The target was the bacterial sulfurtransferase-like selenium metabolism protein YedF.

Target sequence: MKRTLDATGLRCPLPVLETKKALREMHEGQLEVIVDNLTSLQNLEKMAKQLGLSYELQPGSEDRHSIVITVSGEVSEKAEPSAAGSTVVVLSSDQMGAGDPELGRLLMRSFIYALAELEEPPRKVLLYNSGVKLAVEGAETLADLCRLAERGVEILSCGTCLNFFNLADKLGVGSVTNMYEILASQLAAGRIVRP

Starting nanobody (VHH), numbered sequentially: QVQLVESVGGLVQPGDSLRLSCAASGPGAGLNPMAWFRQVPGKEREFVSHININGVKIYADSVEGRFTISRDSAKRTVYLQMNTLAPEDTAAYYCAAHDDGDYYIGEEKDVDSWGQGTLVTVSS

Here is the predicted structure of the unmutated complex.
């Protein structure tokens, strides 16, 4: 059987999580998944590879992308590491360290990629100041932050900062927070990592 | 258990559009997983579309691109917008619901509550 899942308008991690649920309910057939951003498409492709499923990317437009995933047996999901650790990562800038801005942005991209690859992910990622730019639509770092969120990591962006940069309607992952939660999360953390 | 009431269907010409609505009432109404099924006389009831509490929409291949399911949570109502109707779309259309808030409806066995059905006729 073939069915279409329309995930347009959904923010990560929902496109990946809901697609996994739909695939588990299928025993055989094809599921076409429609998303409205490239980040979600890339994450769906990674998910299909991780699950060992055949897939095909479909031609699309800038705001409409499609992947067809084939199920030929029950989809078994391996247990993913929980976000049970006490580590909190603080992204206070879109640049890692202080110095050359171009190098700083390159390093931050690499840091977030490495963070998403860790076997034991942090409990939370807190973003404020220019760091909120890392979690918006179009950011090169969005896909990796979405992978963290798919593993249960809370991705929290400062609302005041999003408003300052006119990005409040562009948040691509996680949820909006305030300074009280940002402070409280750090005080409760067993380990703080601030690149 | 929710109660479901479909809007009145109709008689339309090929190529026309028609919008069906399904109002839900009772305990838990408005946020339950909802779906549309249809039945051509003498055939089994078949899946048309599903919408869950998170806004995920699923379509049968036969209606993808032509039909759109949507929800107005404030009115506790689910809609089926049917565009580019063809004679093969002639059927009794049923609204369906599941009591569990995070469940996918894809087959009759997944349905806890049915509407009475409404007839849509596309003239040939």
């Amino acid at each position: 059987m073939k069915r279409t899942l329309d995930a347009t308008g959904l923010r990560c991690p929902l496109p990946v999580l809901e697609t996994k649920k739909a695939l588990r309910e299928m025993h055989e057939g094809q599921l076409e998944v429609i998303v409205d951003n490239l980040t979600s498409l890339q994450n769906l492709e990674k998910m299909a590879k991780q699950l060992g499923l055949s897939y095909e990317l479909q031609p699309g437009s800038e705001d409409r992308h499609s992947i067809v995933i084939t199920v030929s047996g029950e989809v078994s999901e391996k247990a993913e590491p929980s976000a049970a650790g006490s580590t909190v990562v603080v992204l206070s800038s879109d640049q890692m360290g202080a110095g050359d801005p171009e190098l700083g942005r390159l390093l931050m991209r690499s840091f977030i990629y490495a963070l998403a690859e860790l076997e034991e992910p942090p409990r939370k990622v807190l973003l404020y100041n220019s760091g909120v730019k890392l979690a918006v639509e179009g950011a090169e770092t969005l896909a990796d932050l979405c992978r963290l969120a798919e593993r249960g990591v809370e991705i929290l962006s400062c609302g005041t900062c999003l408003n300052f940069f006119n990005l409040a309607d562009k948040l691509g992952v996680g949820s909006v927070t305030n300074m009280y939660e940002i402070l409280a999360s750090q005080l409760a953390a067993g380990r703080i990592v601030r690149p | 258990q929710v109660q479901l009431v479909e809007s009145v269907g109709g008689l339309v010409q090929p190529g026309d559009s028609l919008r069906l609505s399904c109002a839900a009432s009772g305990p838990g109404a408005g946020l339950n997983p909802m779906a549309w099924f249809r039945q051509v006389p003498g055939k089994e009831r078949e899946f048309v579309s599903h919408i869950n509490i998170n806004g995920v929409k699923i379509y049968a291949d036969s209606v993808e691109g032509r039909f759109t399911i949507s929800r107005d949570s404030a009115k506790r109502t689910v809609y089926l917008q049917m565009n580019t109707l063809a004679p093969e779309d002639t059927a009794a259309y049923y609204c369906a619901a599941h009591d569990d808030g995070d469940y996918y409806i894809g087959e009759e066995k997944d349905v806890d509550s049915w509407g009475q059905g409404t007839l849509v006729t596309v003239s040939s």

All structures and effects described here were predicted computationally, and none was measured in the laboratory.

Trial 1 introduced p.Asp102Tyr/p.Tyr104Phe into the binder's CDR3. Asp102 had formed a salt bridge with target Lys21 while lying near Glu18, and Tyr104 had hydrogen-bonded to target Glu18 and rested against Lys21 and Glu25. Predicted affinity decreased, so the starting sequence remained the working design. The variant could not be placed reliably, possibly because it lacked both the carboxylate and the hydroxyl that had paired with this charged helix.

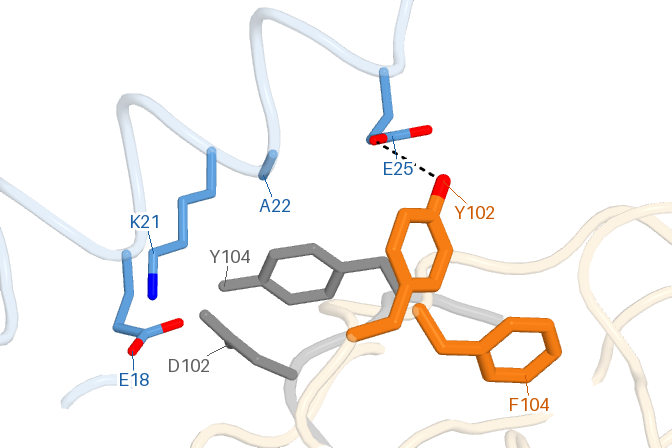
Changes p.Asp102Tyr/p.Tyr104Phe, with old side chains in gray, new ones in orange, and target Glu18, Lys21, Ala22 and Glu25 in blue. In every panel, a dashed line is a polar contact in that particular model; only those that persist from model to model count as bonds in the text.

In trial 2, p.Ile58Tyr/p.Asp102Thr replaced a CDR2 isoleucine lying against target Arg3 and Leu5, along with the aspartate paired with target Lys21. The pair was predicted to be deleterious and was dropped. No dependable binding mode emerged; tyrosine may have crowded the target strand, and threonine could not supply a salt bridge.

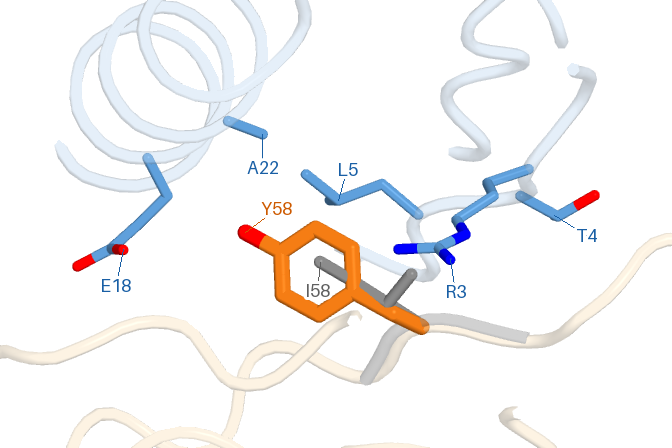
Change p.Ile58Tyr near target Arg3, Thr4 and Leu5, with the variant superposed on the earlier pose.

Trial 3, p.Asp99Leu/p.Gly101Pro/p.Tyr103Arg, altered three CDR3 residues without stable target contacts. The set was predicted to be neutral and was not retained. Arg103 formed a salt bridge with target Glu25, and binder Asp102 no longer lay near target Glu18, but costs elsewhere may have offset these gains.

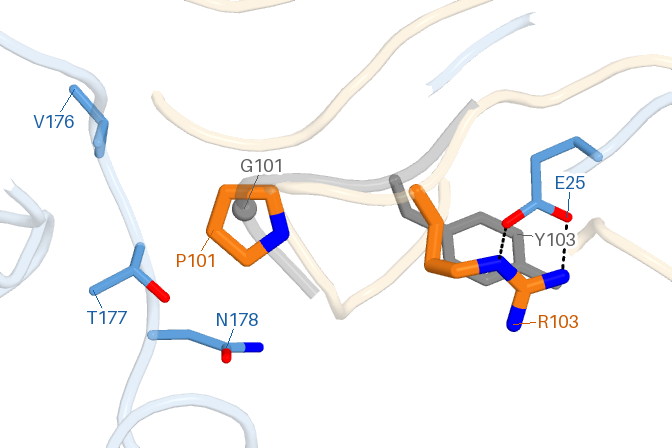
Changes p.Gly101Pro/p.Tyr103Arg near target Glu25, Val176 and Asn178, with the old binder superposed on the new pose.

Trial 4 made p.Asn52Leu/p.Lys57Arg in CDR2, where Asn52 had hydrogen-bonded to target Glu18 and Lys57 had paired, backbone to backbone, with target Asp6. These changes were predicted to diminish binding and were discarded. The modelled complex was uncertain, although leucine's inability to hydrogen-bond through its side chain offered a plausible cause.

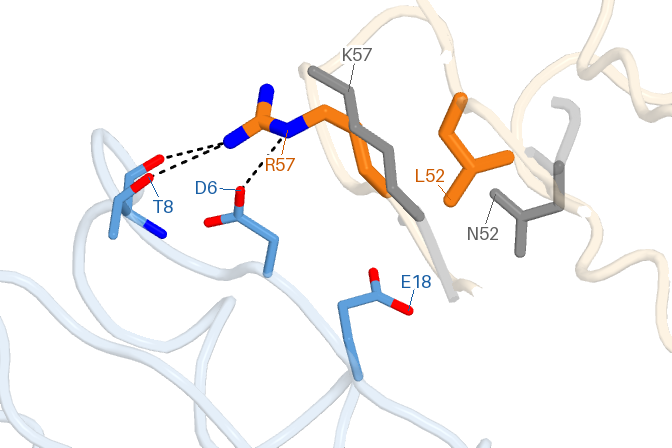
Changes p.Asn52Leu/p.Lys57Arg beside target Asp6, Thr8 and Glu18.

Trial 5 tested p.Ile53Lys/p.Ile58Val, also in CDR2. Ile53 had no persistent partner, whereas Ile58 touched target Arg3 and Leu5. Predicted affinity increased, and the variant became the working design. Val58 kept both contacts, Lys53 made none, and binder Tyr104 gained a hydrogen bond to target Arg3, although binder Asp110 approached the like-charged target Glu25. The smaller valine may have eased the fit, but neither change was tested alone.

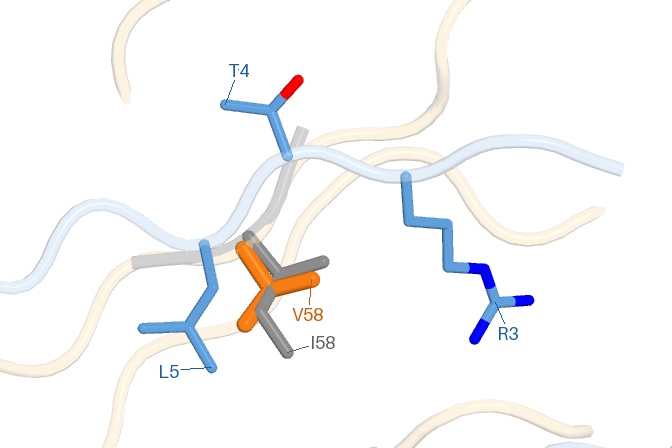
Change p.Ile58Val against target Arg3, Thr4 and Leu5.

In trial 6, p.Asn54Gly/p.Lys57Tyr replaced a CDR2 asparagine that touched target Leu14 and hydrogen-bonded to Glu18, plus the lysine whose backbone bound target Asp6. Predicted affinity decreased sharply, and neither change was kept. No reliable pose was obtained. Glycine may have both removed a polar anchor and loosened the loop.

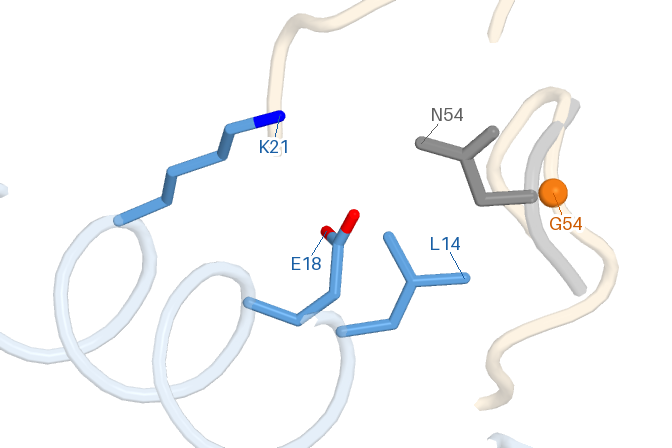
Change p.Asn54Gly near target Leu14, Glu18 and Lys21.

Trial 7 examined p.Tyr104Leu alone. At this stage the tyrosine hydrogen-bonded to target Arg3 and lay against Ala22 and Glu25. The change was predicted to be deleterious and was rejected. Leucine still contacted target Lys21, Ala22 and Glu25 but made no hydrogen bond, suggesting that aliphatic packing could not replace the hydroxyl-bearing ring.

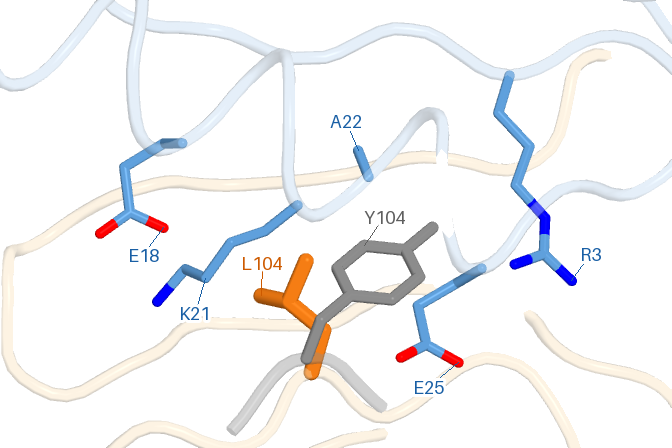
Change p.Tyr104Leu among target Arg3, Lys21, Ala22 and Glu25.

Trial 8 combined p.Leu31Ile/p.Gly106Leu. Leu31 in CDR1 had no lasting contact, and Gly106 in CDR3 bound target Arg3 through its backbone. The pair was predicted to boost binding and was carried forward. Leu106 preserved that bond and packed against target Glu25 and Met26. Binder Tyr103 engaged target Glu25, Tyr104 switched its hydrogen bond from target Arg3 to Glu18, and Asn54 left target Leu14. Added packing at position 106 was a likely, though not isolated, contributor.

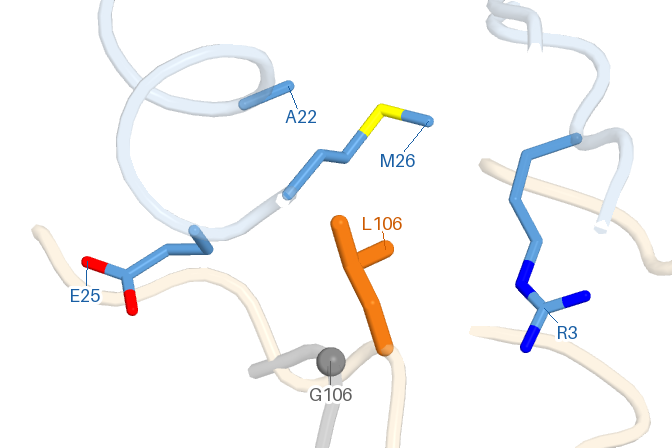
Change p.Gly106Leu beside target Arg3, Ala22, Glu25 and Met26.

Trial 9, p.Tyr103Trp/p.Leu106Ala, exchanged the tyrosine hydrogen-bonded to target Glu25 and the leucine covering target Glu25 and Met26. It was predicted to be strongly deleterious and was set aside. Trp103 found no stable partner, Ala106 kept only the backbone bond, and binder Asp102 and Tyr104 lost their polar links to target Lys21 and Glu18, respectively. CDR3 had probably loosened from the helix.

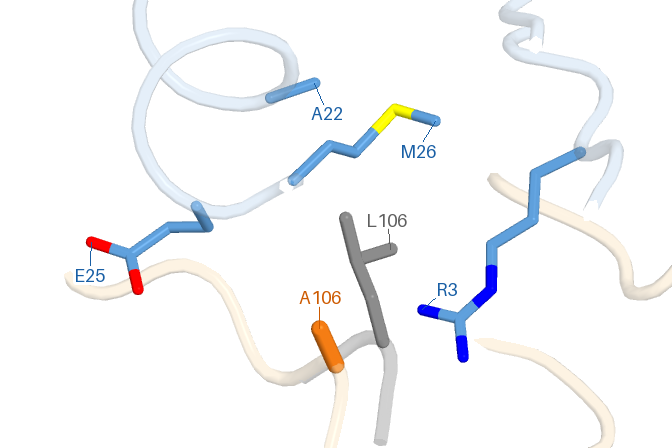
Change p.Leu106Ala beside target Arg3, Ala22, Glu25 and Met26.

Trial 10 applied only p.Gly101Pro, at a CDR3 position with no consistent target contact. The change was predicted to be beneficial and entered the working design. Proline made no stable contact either, so contacts did not explain the gain; it may have stiffened the loop in a suitable shape.

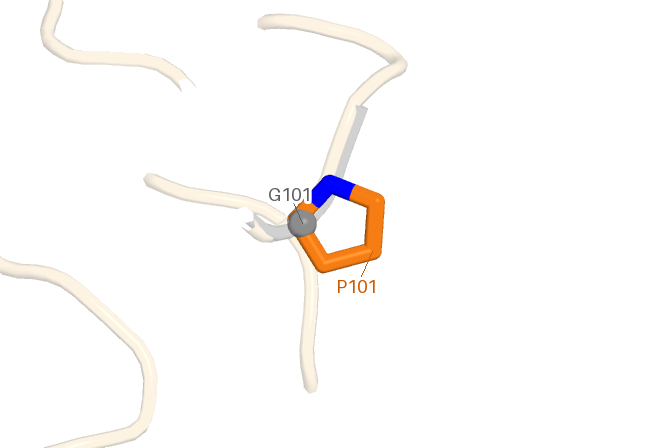
Change p.Gly101Pro, with no target residue near enough to be drawn.

In trial 11, p.Asn52Arg/p.Lys57Arg/p.Leu106Ala altered the binder's partners for target Glu18, Asp6, and Arg3 and Glu25, respectively. A large decrease in predicted affinity followed, and the working design stood. The binder's placement was unresolved. Arginine may have been too long for position 52 despite its complementary charge, and alanine offered less packing surface than leucine.

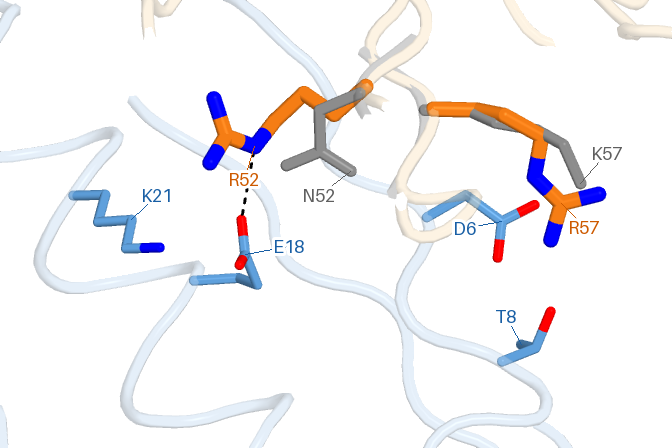
Changes p.Asn52Arg/p.Lys57Arg near target Asp6, Thr8, Glu18 and Lys21.

Trial 12 introduced p.Asn32Tyr/p.His98Arg/p.Tyr103Arg across CDR1 and CDR3. Of the old residues, only Tyr103 had a steady partner, target Glu25. Predicted affinity increased, and all three changes were adopted. Both arginines formed salt bridges with Glu25, while Tyr32 packed against and hydrogen-bonded to target Tyr180. Binder Ile31 and Lys53 now reached target Glu181, and Lys53 paired with target Glu154. Charge complementarity and a broader interface probably both helped, though individual contributions were not separable.

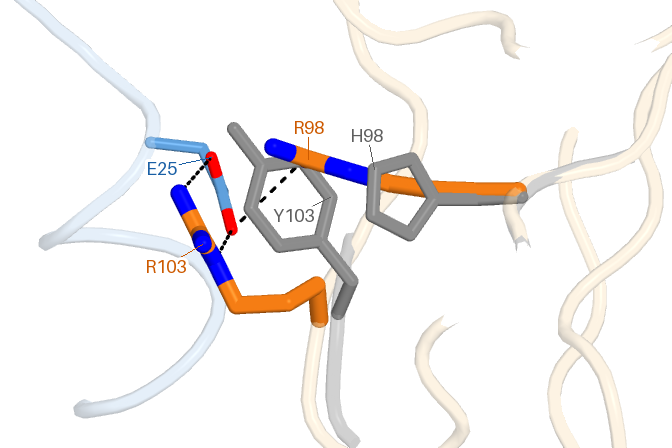
Changes p.His98Arg/p.Tyr103Arg around target Glu25, with the old binder superposed on the new pose.

Trial 13 tested p.Val56Leu/p.Glu107Val. Val56 in CDR2 had nestled against target Leu5 and Glu18, and Glu107 in CDR3 against target Met1. The pair was predicted to diminish binding greatly and was dropped. Those contacts persisted and Leu56 also reached target Leu10, but the salt bridges from binder Lys53 to target Glu154 and from binder Asp102 to target Lys21 disappeared. Extra bulk at position 56 may have displaced the binder.

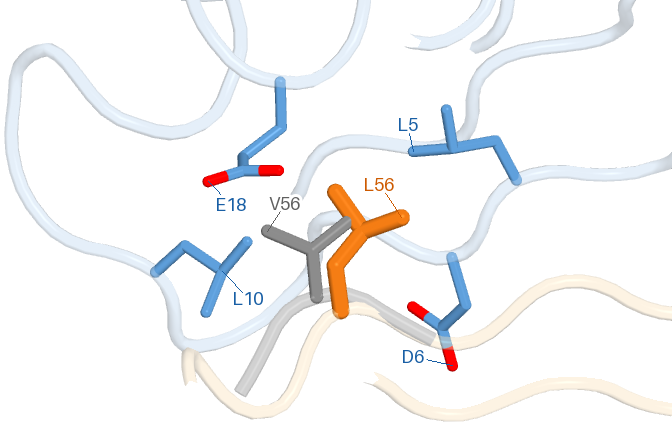
Change p.Val56Leu among target Leu5, Asp6, Leu10 and Glu18.

In trial 14, p.Val56Tyr/p.Pro101Asn replaced the same valine and the proline, which by now touched target Glu181. Predicted affinity decreased steeply, and the variant was discarded. Tyr56 contacted target Leu10 and Glu18 but not Leu5, and Asn101 had no stable partner. Binder Asn52 and Lys53 lost their bonds to target Glu18 and Glu154, again consistent with crowding, although removing proline may also have mattered.

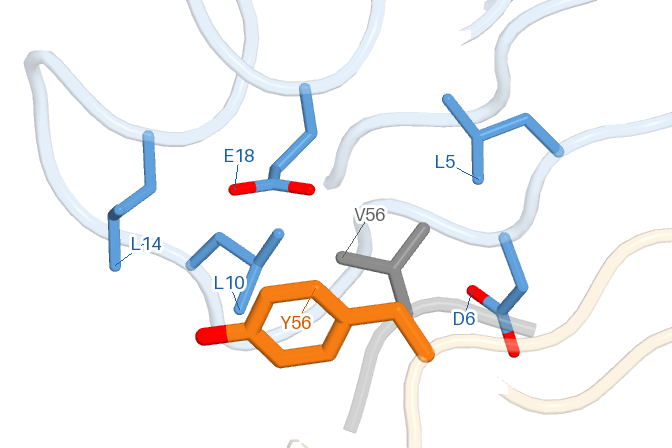
Change p.Val56Tyr among target Leu5, Leu10, Leu14 and Glu18.

Trial 15 changed only the proline resting on target Glu181, through p.Pro101Lys. This was predicted to be deleterious, so proline stayed. Despite its opposite charge, lysine did not pair with Glu181; binder Ile31 and Lys53 also lost their packing there, and Lys53 its bridge to target Glu154. Loop shape seemed more important here than charge.

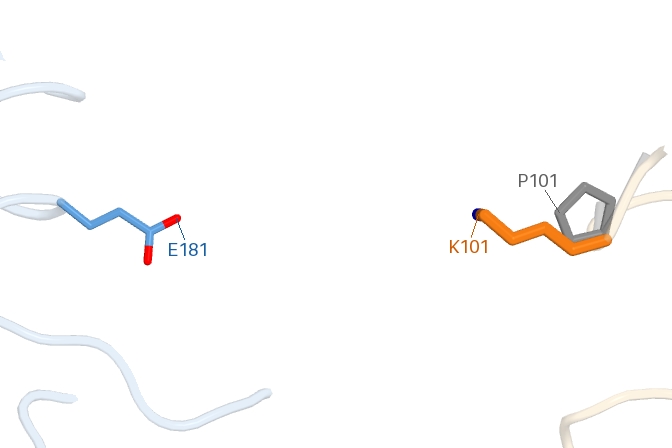
Change p.Pro101Lys near target Glu181.

Trial 16, p.Val56Pro, concerned the valine between target Leu5 and Glu18. The change was predicted to diminish binding and was not kept. Proline retained only the Glu18 contact, while binder Lys53 and Tyr104 disengaged from target Glu154 and Glu25, respectively. Its ring may have fitted poorly or distorted the adjoining backbone pairing.

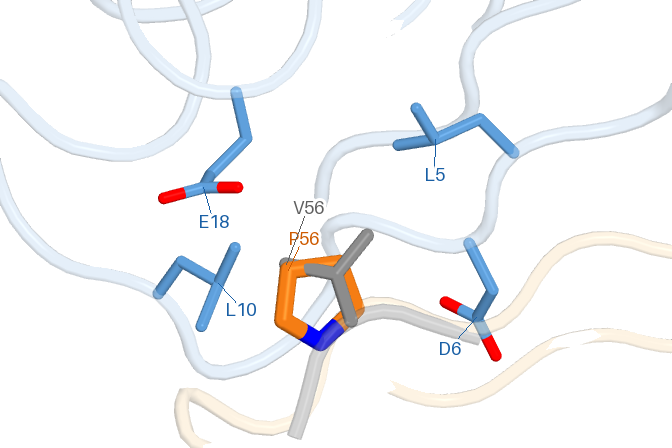
Change p.Val56Pro among target Leu5, Asp6, Leu10 and Glu18.

Trial 17 made p.Tyr104Ser. The tyrosine had hydrogen-bonded to target Glu18, covered Lys21, Ala22 and Glu25, and bound Glu25 through its backbone. Predicted affinity decreased markedly, and tyrosine was retained. Serine merely grazed the helix, and salt bridges to target Lys21 and Glu154 were lost. Together with the milder leucine result on an earlier design, this suggested a need for both bulk and hydrogen bonding.

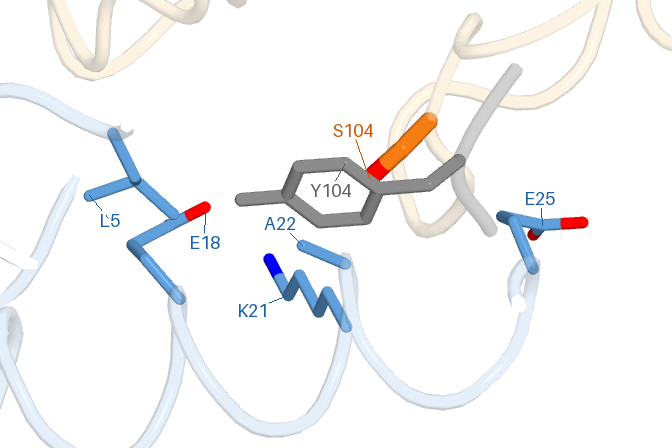
Change p.Tyr104Ser facing target Glu18, Lys21, Ala22 and Glu25.

Trial 18 combined p.Lys53Phe/p.Val58Thr/p.Asp102Ser. Lys53 had bridged to target Glu154 and Glu181, Val58 had touched target Arg3 and Leu5, and Asp102 had bridged to target Lys21 and Lys124. The set was predicted to be highly deleterious and was rejected. Phe53 met target Leu162, Ala168, Leu171 and Val176, Thr58 kept only target Leu5, and Ser102 made marginal contact. The new hydrophobic packing apparently could not compensate for the lost ion pairs.

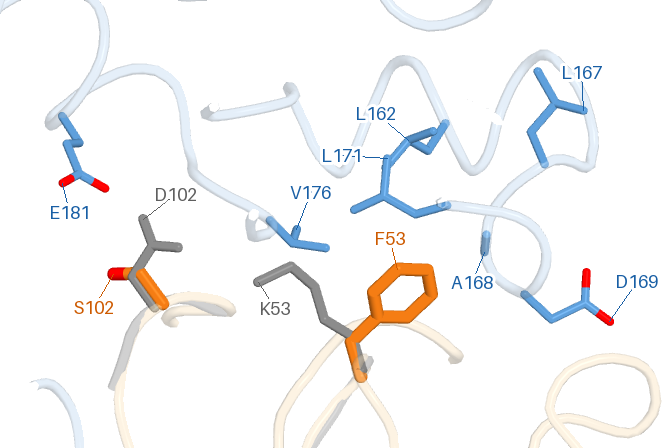
Changes p.Lys53Phe/p.Asp102Ser near target Leu162, Leu171, Val176 and Glu181, with the old binder superposed on the new pose.

The best design was that of trial 12, with predicted affinity far above that of the start. It carried p.Leu31Ile/p.Asn32Tyr/p.Ile53Lys/p.Ile58Val/p.His98Arg/p.Gly101Pro/p.Tyr103Arg/p.Gly106Leu.

Final sequence: QVQLVESVGGLVQPGDSLRLSCAASGPGAGIYPMAWFRQVPGKEREFVSHINKNGVKVYADSVEGRFTISRDSAKRTVYLQMNTLAPEDTAAYYCAARDDPDRYILEEKDVDSWGQGTLVTVSS

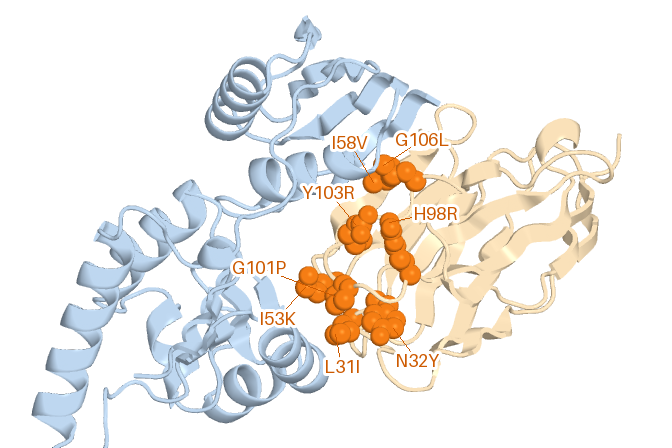
The final complex, with the target in pale blue, the binder in pale orange and side chains differing from the start as orange spheres.

Overall, the predictions favored a binder whose residues 57 and 59 paired through their backbones with target Asp6 and Thr4, with compact valines at 56 and 58 against target Leu5. Along the neighboring helix, they favored asparagines at 52 and 54 and tyrosine at 104 for target Glu18, aspartate at 102 for target Lys21, arginines at 98 and 103 for target Glu25, and leucine at 106 over target Glu25 and Met26. Binder Ile31, Tyr32, Lys53 and Pro101 extended the interface to target Glu154, Tyr180 and Glu181. Single changes supported Val56, Pro101 and Tyr104 directly; the other preferences rested on combined changes or modelled contacts. The models disfavored bulkier residues at 56 or 58, proline at 56, smaller side chains at 104 or 106, replacement of Pro101, and removal of the polar partners of the target's charged residues.